The target was a bacterial protein containing a DUF2513 domain. The site lay mostly near its N-terminus, where a helical stretch runs into a long loop, with a later helix contributing at one edge. The binder was an antibody Fv.

Target sequence: MQRDMDLCRKILQVIEGGNDRPHTIGVTDLGEDEAFNVTQETLNYHVKLLIQADLVNSSGTLVRGIPVVRGLTWKGHDFVESSRNQGLWEKAKQTVKEKTGGLTLELLSAALASVAKKALGIDD

Starting Fv: VH: QVQLQQSGPELVRPGVSVKISCKGSGYTFTDYYMHWVKQSHAESLEWIGVINPGKGTVNYNQKFKDKATMTVDISSSTAYLELARLTSEDSAIYYCARAIKSTYILLYWGQGTLVTVSS VL: DIVMTQTPKFLLVSAGDKVTITCKASQSIGRKLTWYQQKPGQSPKLLIYYAEVRLTGVPDRFTGSGYGTDFTFTISTVQAEDLAVYFCQQIYEDPLTFGGGTKVEIK

Structures came from computation rather than experiment, as did every judgment of whether a mutation strengthened, weakened or maintained binding. Heavy- and light-chain residues carry the prefixes H: and L:, numbered sequentially along each chain, and unprefixed residues belong to the target. Each step was built on and compared with the template, meaning the best design up to that point.

## Step 1: H:Y32K/L:Y50H

For H:Y32K/L:Y50H, the predicted binding verdict was strongly unfavorable. In the template, L:Y50 in CDR-L2 lay against V14, G17 and G18, while H:Y32 in CDR-H1 only grazed E32 and E34. The variant could not be placed reliably on the target. A smaller, more polar histidine may have suited the nonpolar patch poorly, but the lysine could also have been responsible.

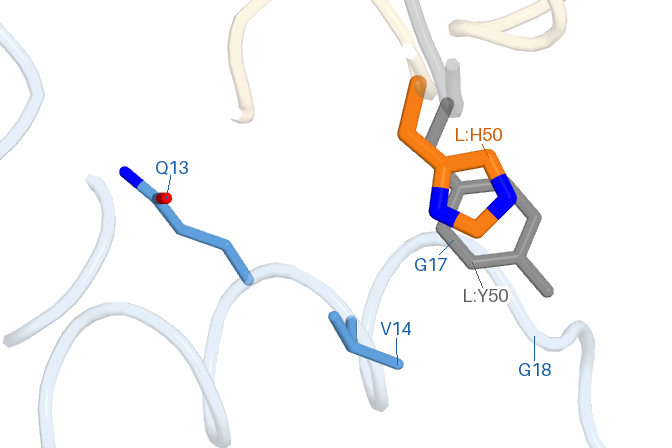
L:Y50H near Q13, V14, G17 and G18, with the old side chain in gray, the new one in orange and target residues in blue. Only one of the repeated predictions is pictured each time, with dashes for its possible hydrogen bonds; the discussion ignores those that don't recur across predictions.

## Step 2: L:K32Q/L:E52P

Next to the template, the L:K32Q/L:E52P variant was predicted to bind worse. L:K32 in CDR-L1 had formed a salt bridge with D20 and hydrogen bonds to the backbone of G17 and G18. L:E52 in CDR-L2 had paired with R84, though it also sat near the like-charged E16. No dependable pose emerged, plausibly because neither replacement could form a salt bridge.

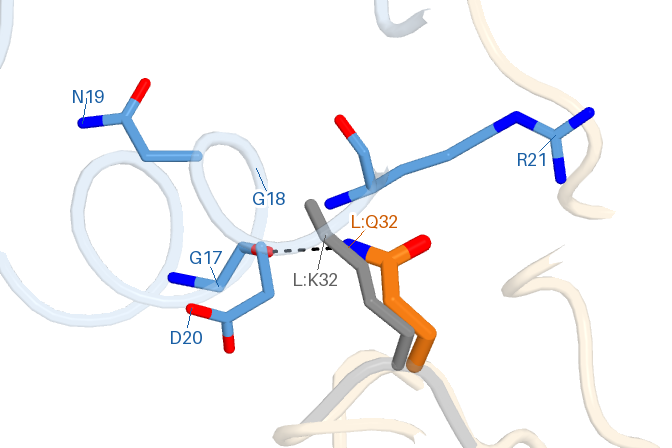
L:K32Q beside the target stretch from G17 to R21.

## Step 3: L:Y49N/L:E52T

With L:Y49N/L:E52T installed, the Fv was expected to be a far inferior binder. L:Y49, a framework residue just before CDR-L2, had rested on V14 and A35. Asparagine offered these nonpolar residues a short polar group, and threonine removed the charge facing R84. Either could have mattered, and the modelled complex was too uncertain to tell.

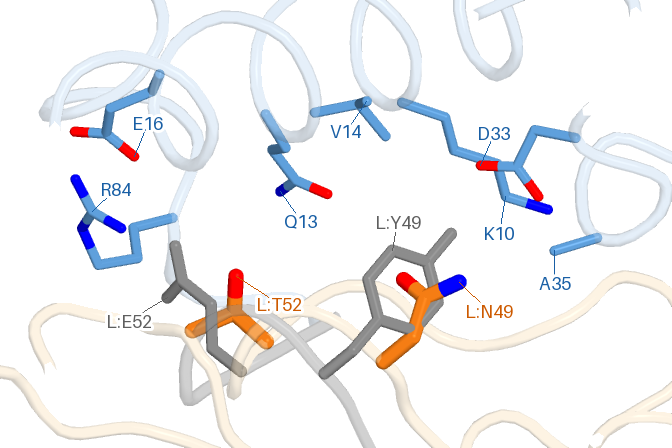
L:Y49N/L:E52T with nearby target residues, including V14, E16, A35 and R84.

## Step 4: L:Y49G/L:V53T

The computed verdict on L:Y49G/L:V53T was strongly unfavorable. Glycine removed the side chain that had covered V14 and A35. In CDR-L2, threonine kept the shape of L:V53, which had leaned on K10, but swapped a methyl for a hydroxyl. No trustworthy pose was found, so a loss of nonpolar contact was only a likely explanation.

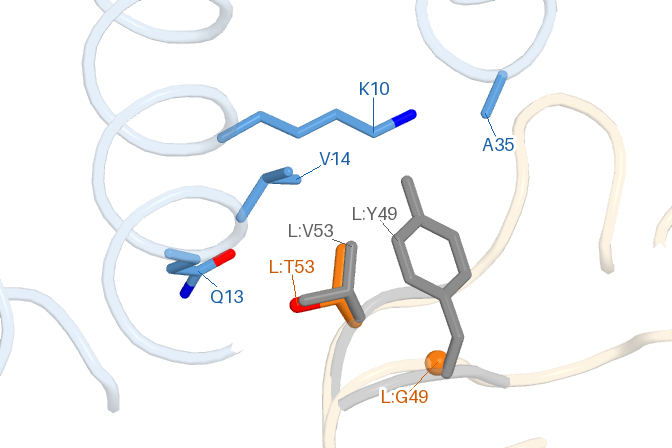
L:Y49G/L:V53T laid onto the template's pose, near K10, Q13, V14 and A35.

## Step 5: H:Y32I/L:Y49G

Against the template, H:Y32I/L:Y49G was predicted to bind much worse. The binding mode was again unresolved. Since H:Y32 had made only glancing contact, and L:Y49G had now fared badly with different partners, suspicion fell on the gap that glycine would leave over V14 and A35.

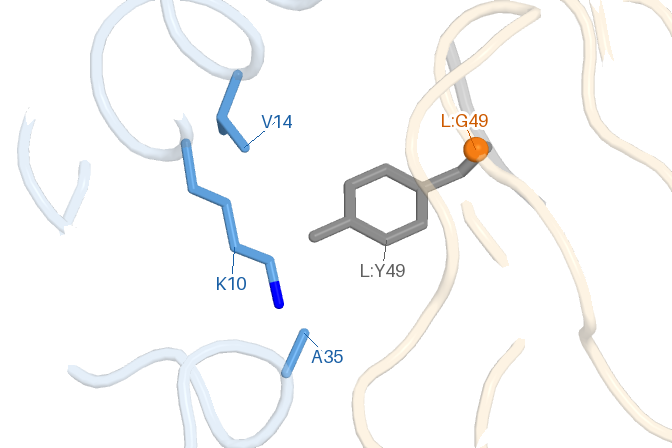
L:Y49G laid onto the template's pose, near K10, V14 and A35.

## Step 6: L:K32N/L:Y92W

Carrying L:K32N/L:Y92W, the Fv was modelled as a far weaker binder. Asparagine lacked the reach and charge with which L:K32 had engaged D20. In CDR-L3, tryptophan put a larger ring where L:Y92 had met P22. Without a credible pose, lost charge pairing could not be distinguished from crowding.

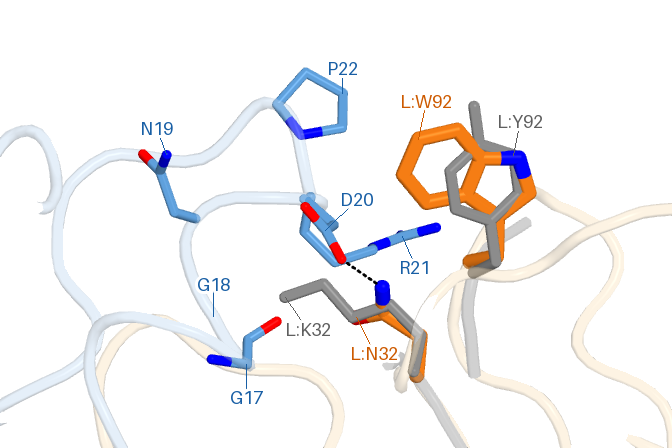
L:K32N/L:Y92W along the target stretch from G17 to P22.

## Step 7: L:Y49N/L:Y92F

For L:Y49N/L:Y92F, the prediction was strongly unfavorable. Phenylalanine retained the ring that had lain against P22 and lacked only the hydroxyl. The variant had no well-defined placement, but the more drastic change, a polar asparagine facing V14 and A35, seemed the likelier cause.

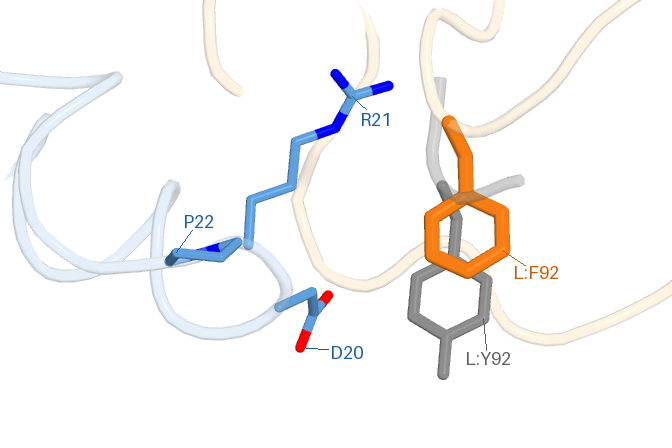
L:Y92F beside D20, R21 and P22.

## Step 8: H:Y32H/L:Y92I

Compared with the template, H:Y32H/L:Y92I was predicted to bind better, and it became the new template. The Fv shifted on the target. L:I92 lay against R21 where the tyrosine had met P22, and H:H32 brushed D33 instead of E32 and E34. The salt bridge between H:R98 and E34 disappeared. These contacts did not readily explain the gain, which may have come from the altered pose as a whole.

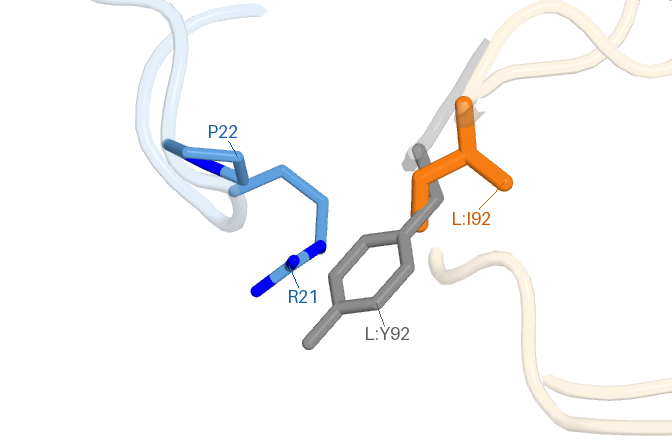
L:Y92I beside R21 and P22.

## Step 9: L:E52L/L:R54L

With L:E52L/L:R54L in place, the Fv was expected to be a much poorer binder. L:R54 in CDR-L2 had made only slight contact with K10, whereas L:E52 had held the salt bridge to R84. The variant's pose was unreliable. Leucine would have relieved any repulsion from E16, but it also left R84 without its partner, which may have cost more.

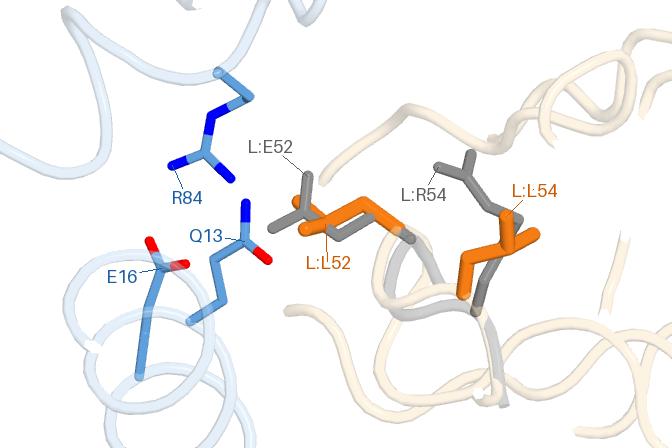
L:E52L/L:R54L with target residues Q13, E16 and R84.

## Step 10: L:Y49I/L:R54H

The predicted verdict on L:Y49I/L:R54H was strongly favorable, and both mutations were carried forward. In the shifted pose, L:Y49 had been only loosely in touch with K10, V14, L30 and A35. L:I49 settled against F36, and L:H54 made a hydrogen bond to K10 through its own backbone.

A branched aliphatic side chain plausibly fitted this nonpolar patch more snugly than tyrosine, while supplying the hydrophobic bulk that asparagine and glycine lacked. Removing the arginine may also have eased the approach to the positive K10. Neither mutation was tested alone.

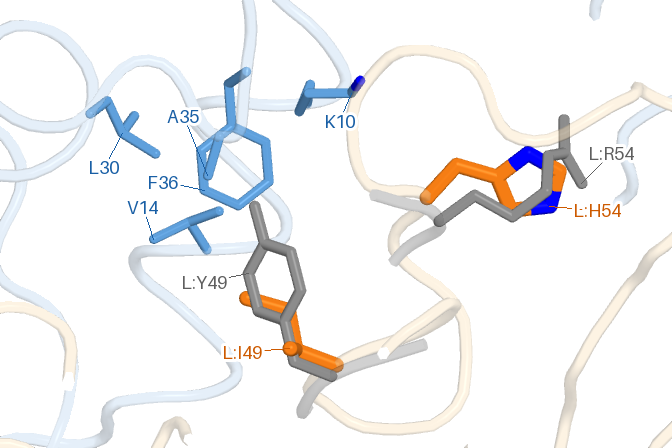
L:Y49I/L:R54H near K10, V14, L30, A35 and F36.

## Step 11: L:Y50T/L:I92Y

Next to the template, L:Y50T/L:I92Y was predicted to bind better, and it took over as template. L:Y50 had spread across V14, G17, G18 and I25 and hydrogen-bonded to the I25 backbone, whereas L:T50 touched just G17. The restored L:Y92 traded isoleucine's contact with R21 for one with P22 and made a backbone hydrogen bond to H23.

Elsewhere, L:R31 closed onto G17, L:K32 onto G18 and H:K101 onto D29, while H:S102 let go of H23 and H:T103 of H23 and T24. The compact threonine may have let CDR-L1 approach the glycines, although the tyrosine could equally have contributed.

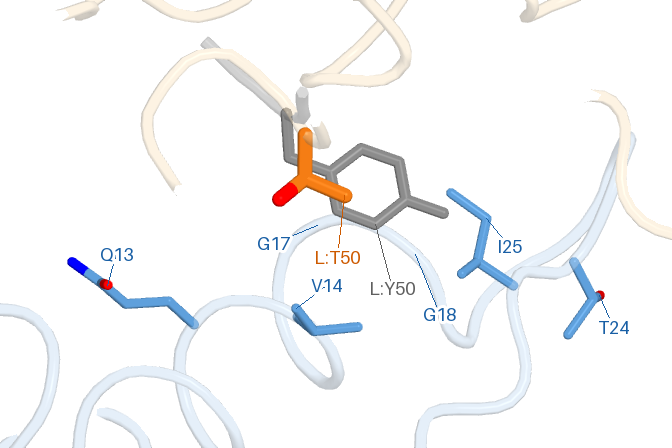
L:Y50T with nearby target residues, including V14, G17, G18 and I25.

## Step 12: L:V53I/L:L55D

With L:V53I/L:L55D installed, the Fv was predicted to be a far inferior binder. L:V53 had by now nestled among K10, Q13, V14 and F36, and its CDR-L2 neighbour L:L55 lightly touched A35. The model gave no firm placement. Isoleucine may have overfilled a close fit, or aspartate may have been unwelcome near the acidic residues preceding A35.

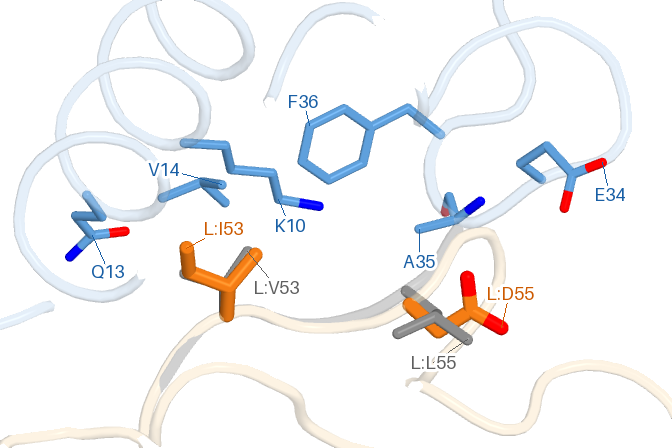
L:V53I/L:L55D laid onto the template's pose, near K10, Q13, V14, E34, A35 and F36.

## Step 13: L:T50Y/L:D94L

For L:T50Y/L:D94L, the computed verdict was strongly unfavorable. Tyrosine again covered V14, G17, G18 and I25, but L:R31 lost G17. L:K32 lost its contact with G18 and its hydrogen bond to the P22 backbone, gaining one to the G17 backbone. In CDR-L3, leucine gave up the hydrogen bond from L:D94 to H23 and found no stable substitute. The pattern supported the idea that a ring at L:50 held CDR-L1 away, though the lost H23 bond was also a plausible cause.

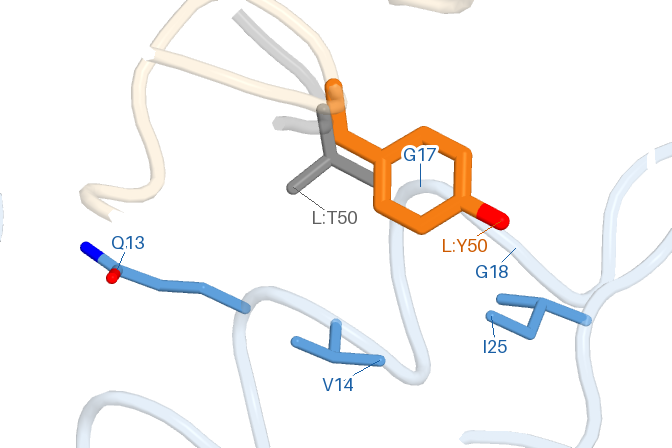
L:T50Y near Q13, V14, G17, G18 and I25.

## Step 14: L:K32Y/L:E93R

Relative to the template, L:K32Y/L:E93R was predicted to bind much worse. L:Y32 lay against G18, R21 and T24 and hydrogen-bonded to D20 and the G18 backbone, but it could not keep lysine's salt bridge to D20. In CDR-L3, L:E93 had only skimmed H23, and arginine brought a positive charge close to R21.

L:Y92 also lost P22, L:D94 lost H23, and L:D60 came near the like-charged E90. The tyrosine's broader contact apparently did not offset the poorer charge matching and the loosened CDR-L3.

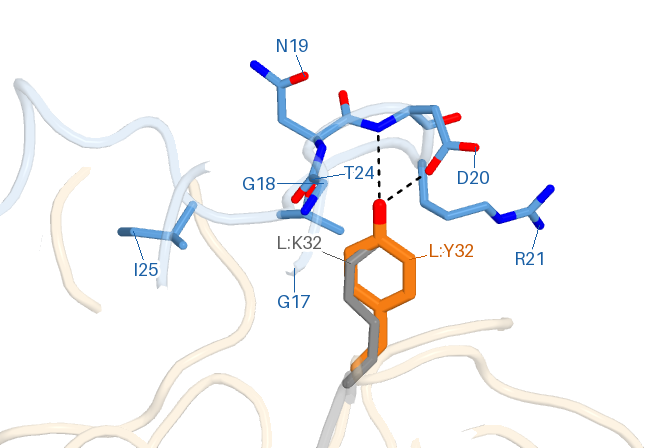
L:K32Y with nearby target residues, including G18, D20, R21 and T24.

## Step 15: H:R98I/L:K32Y

Bearing H:R98I/L:K32Y, the Fv was expected to be a far weaker binder, and it could not be positioned with confidence. H:R98 in CDR-H3 had no persistent target contact in the template, so the loss of the salt bridge between L:K32 and D20 was the more direct explanation. Isoleucine might also have disturbed the base of CDR-H3.

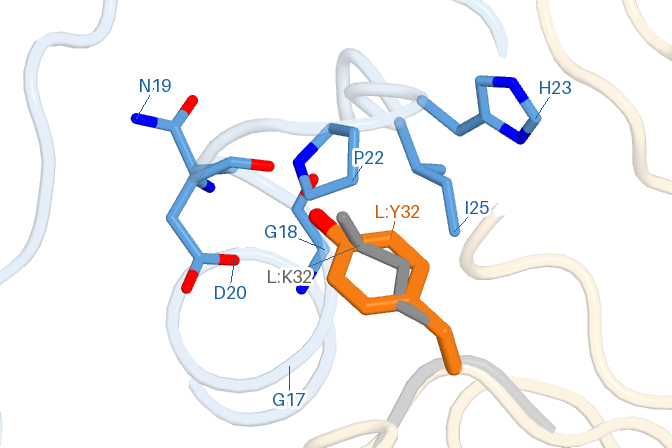
L:K32Y laid onto the template's pose, near G17, G18, D20, P22 and H23.

## Step 16: L:K32T/L:Y92V

The predicted verdict on L:K32T/L:Y92V was strongly unfavorable. L:T32 no longer engaged D20 and only grazed G17, R21 and T24, while L:V92 made faint contact with R21, P22 and H23. The backbone hydrogen bond from L:I91 to H23 was lost, as were the contacts of L:V53 with F36 and H:K101 with D29. New CDR-H3 contacts with H23, T24 and A35 did not compensate. The shorter side chains probably left the target loop poorly held.

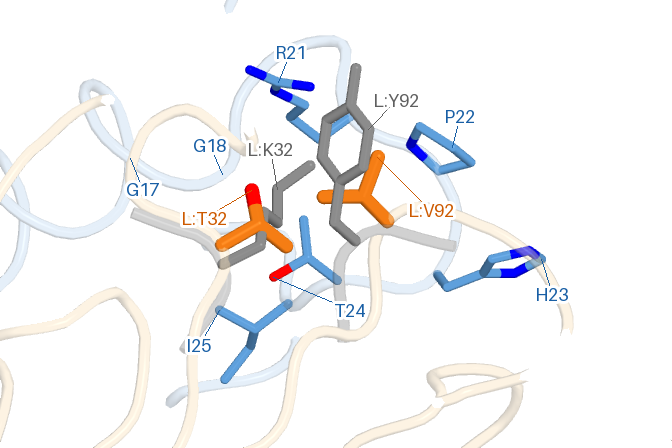
L:K32T/L:Y92V with nearby target residues, including G17, R21, P22, H23 and T24.

## The resulting design

The best design overall came from step 11 and differed from the start by H:Y32H/L:Y49I/L:Y50T/L:R54H. It was predicted to bind far better than the starting Fv, and its interface was modelled with confidence.

Final Fv: VH: QVQLQQSGPELVRPGVSVKISCKGSGYTFTDHYMHWVKQSHAESLEWIGVINPGKGTVNYNQKFKDKATMTVDISSSTAYLELARLTSEDSAIYYCARAIKSTYILLYWGQGTLVTVSS VL: DIVMTQTPKFLLVSAGDKVTITCKASQSIGRKLTWYQQKPGQSPKLLIITAEVHLTGVPDRFTGSGYGTDFTFTISTVQAEDLAVYFCQQIYEDPLTFGGGTKVEIK

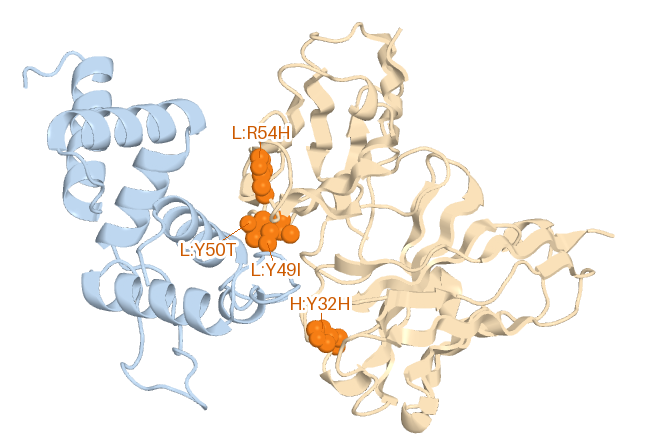
The whole final complex, with the target in pale blue, the binder in pale orange and side chains that differ from the start as orange spheres.

## What the target wanted

Because the mutations came in pairs, every preference at a single position remained an inference. The predictions favored a light-chain-led interface with lysine at L:32, facing D20 and the loop backbone, and glutamate at L:52, facing R84. Every variant that replaced either had worse predicted binding. L:R31 added a salt bridge to E16.

Between these charges, the models favored compact side chains. Isoleucine at L:49 ended up against L30, valine at L:53 fitted among K10, Q13, V14 and F36, and threonine at L:50 sat beside G17. Histidine at L:54 bonded to K10 through its backbone, and L:T56 hydrogen-bonded to the backbone of A35 and N37.

Along the loop, the favored design had L:Y92 against P22, although isoleucine had served in an earlier template, and it held H23 through L:D94 and the backbone of L:I91 and L:Y92. CDR-H3 completed the interface with H:Y104 on H23, H:I105 on I25, H:I100 on D29 and L30, and H:K101 on D29.

The predictions argued against glycine or asparagine at L:49 and against neutral residues at L:32 or L:52. More tentatively, they disfavored a ring at L:50, changes to L:V53, an acid at L:55, a positive charge near R21 and giving up the hydrogen bonds to H23.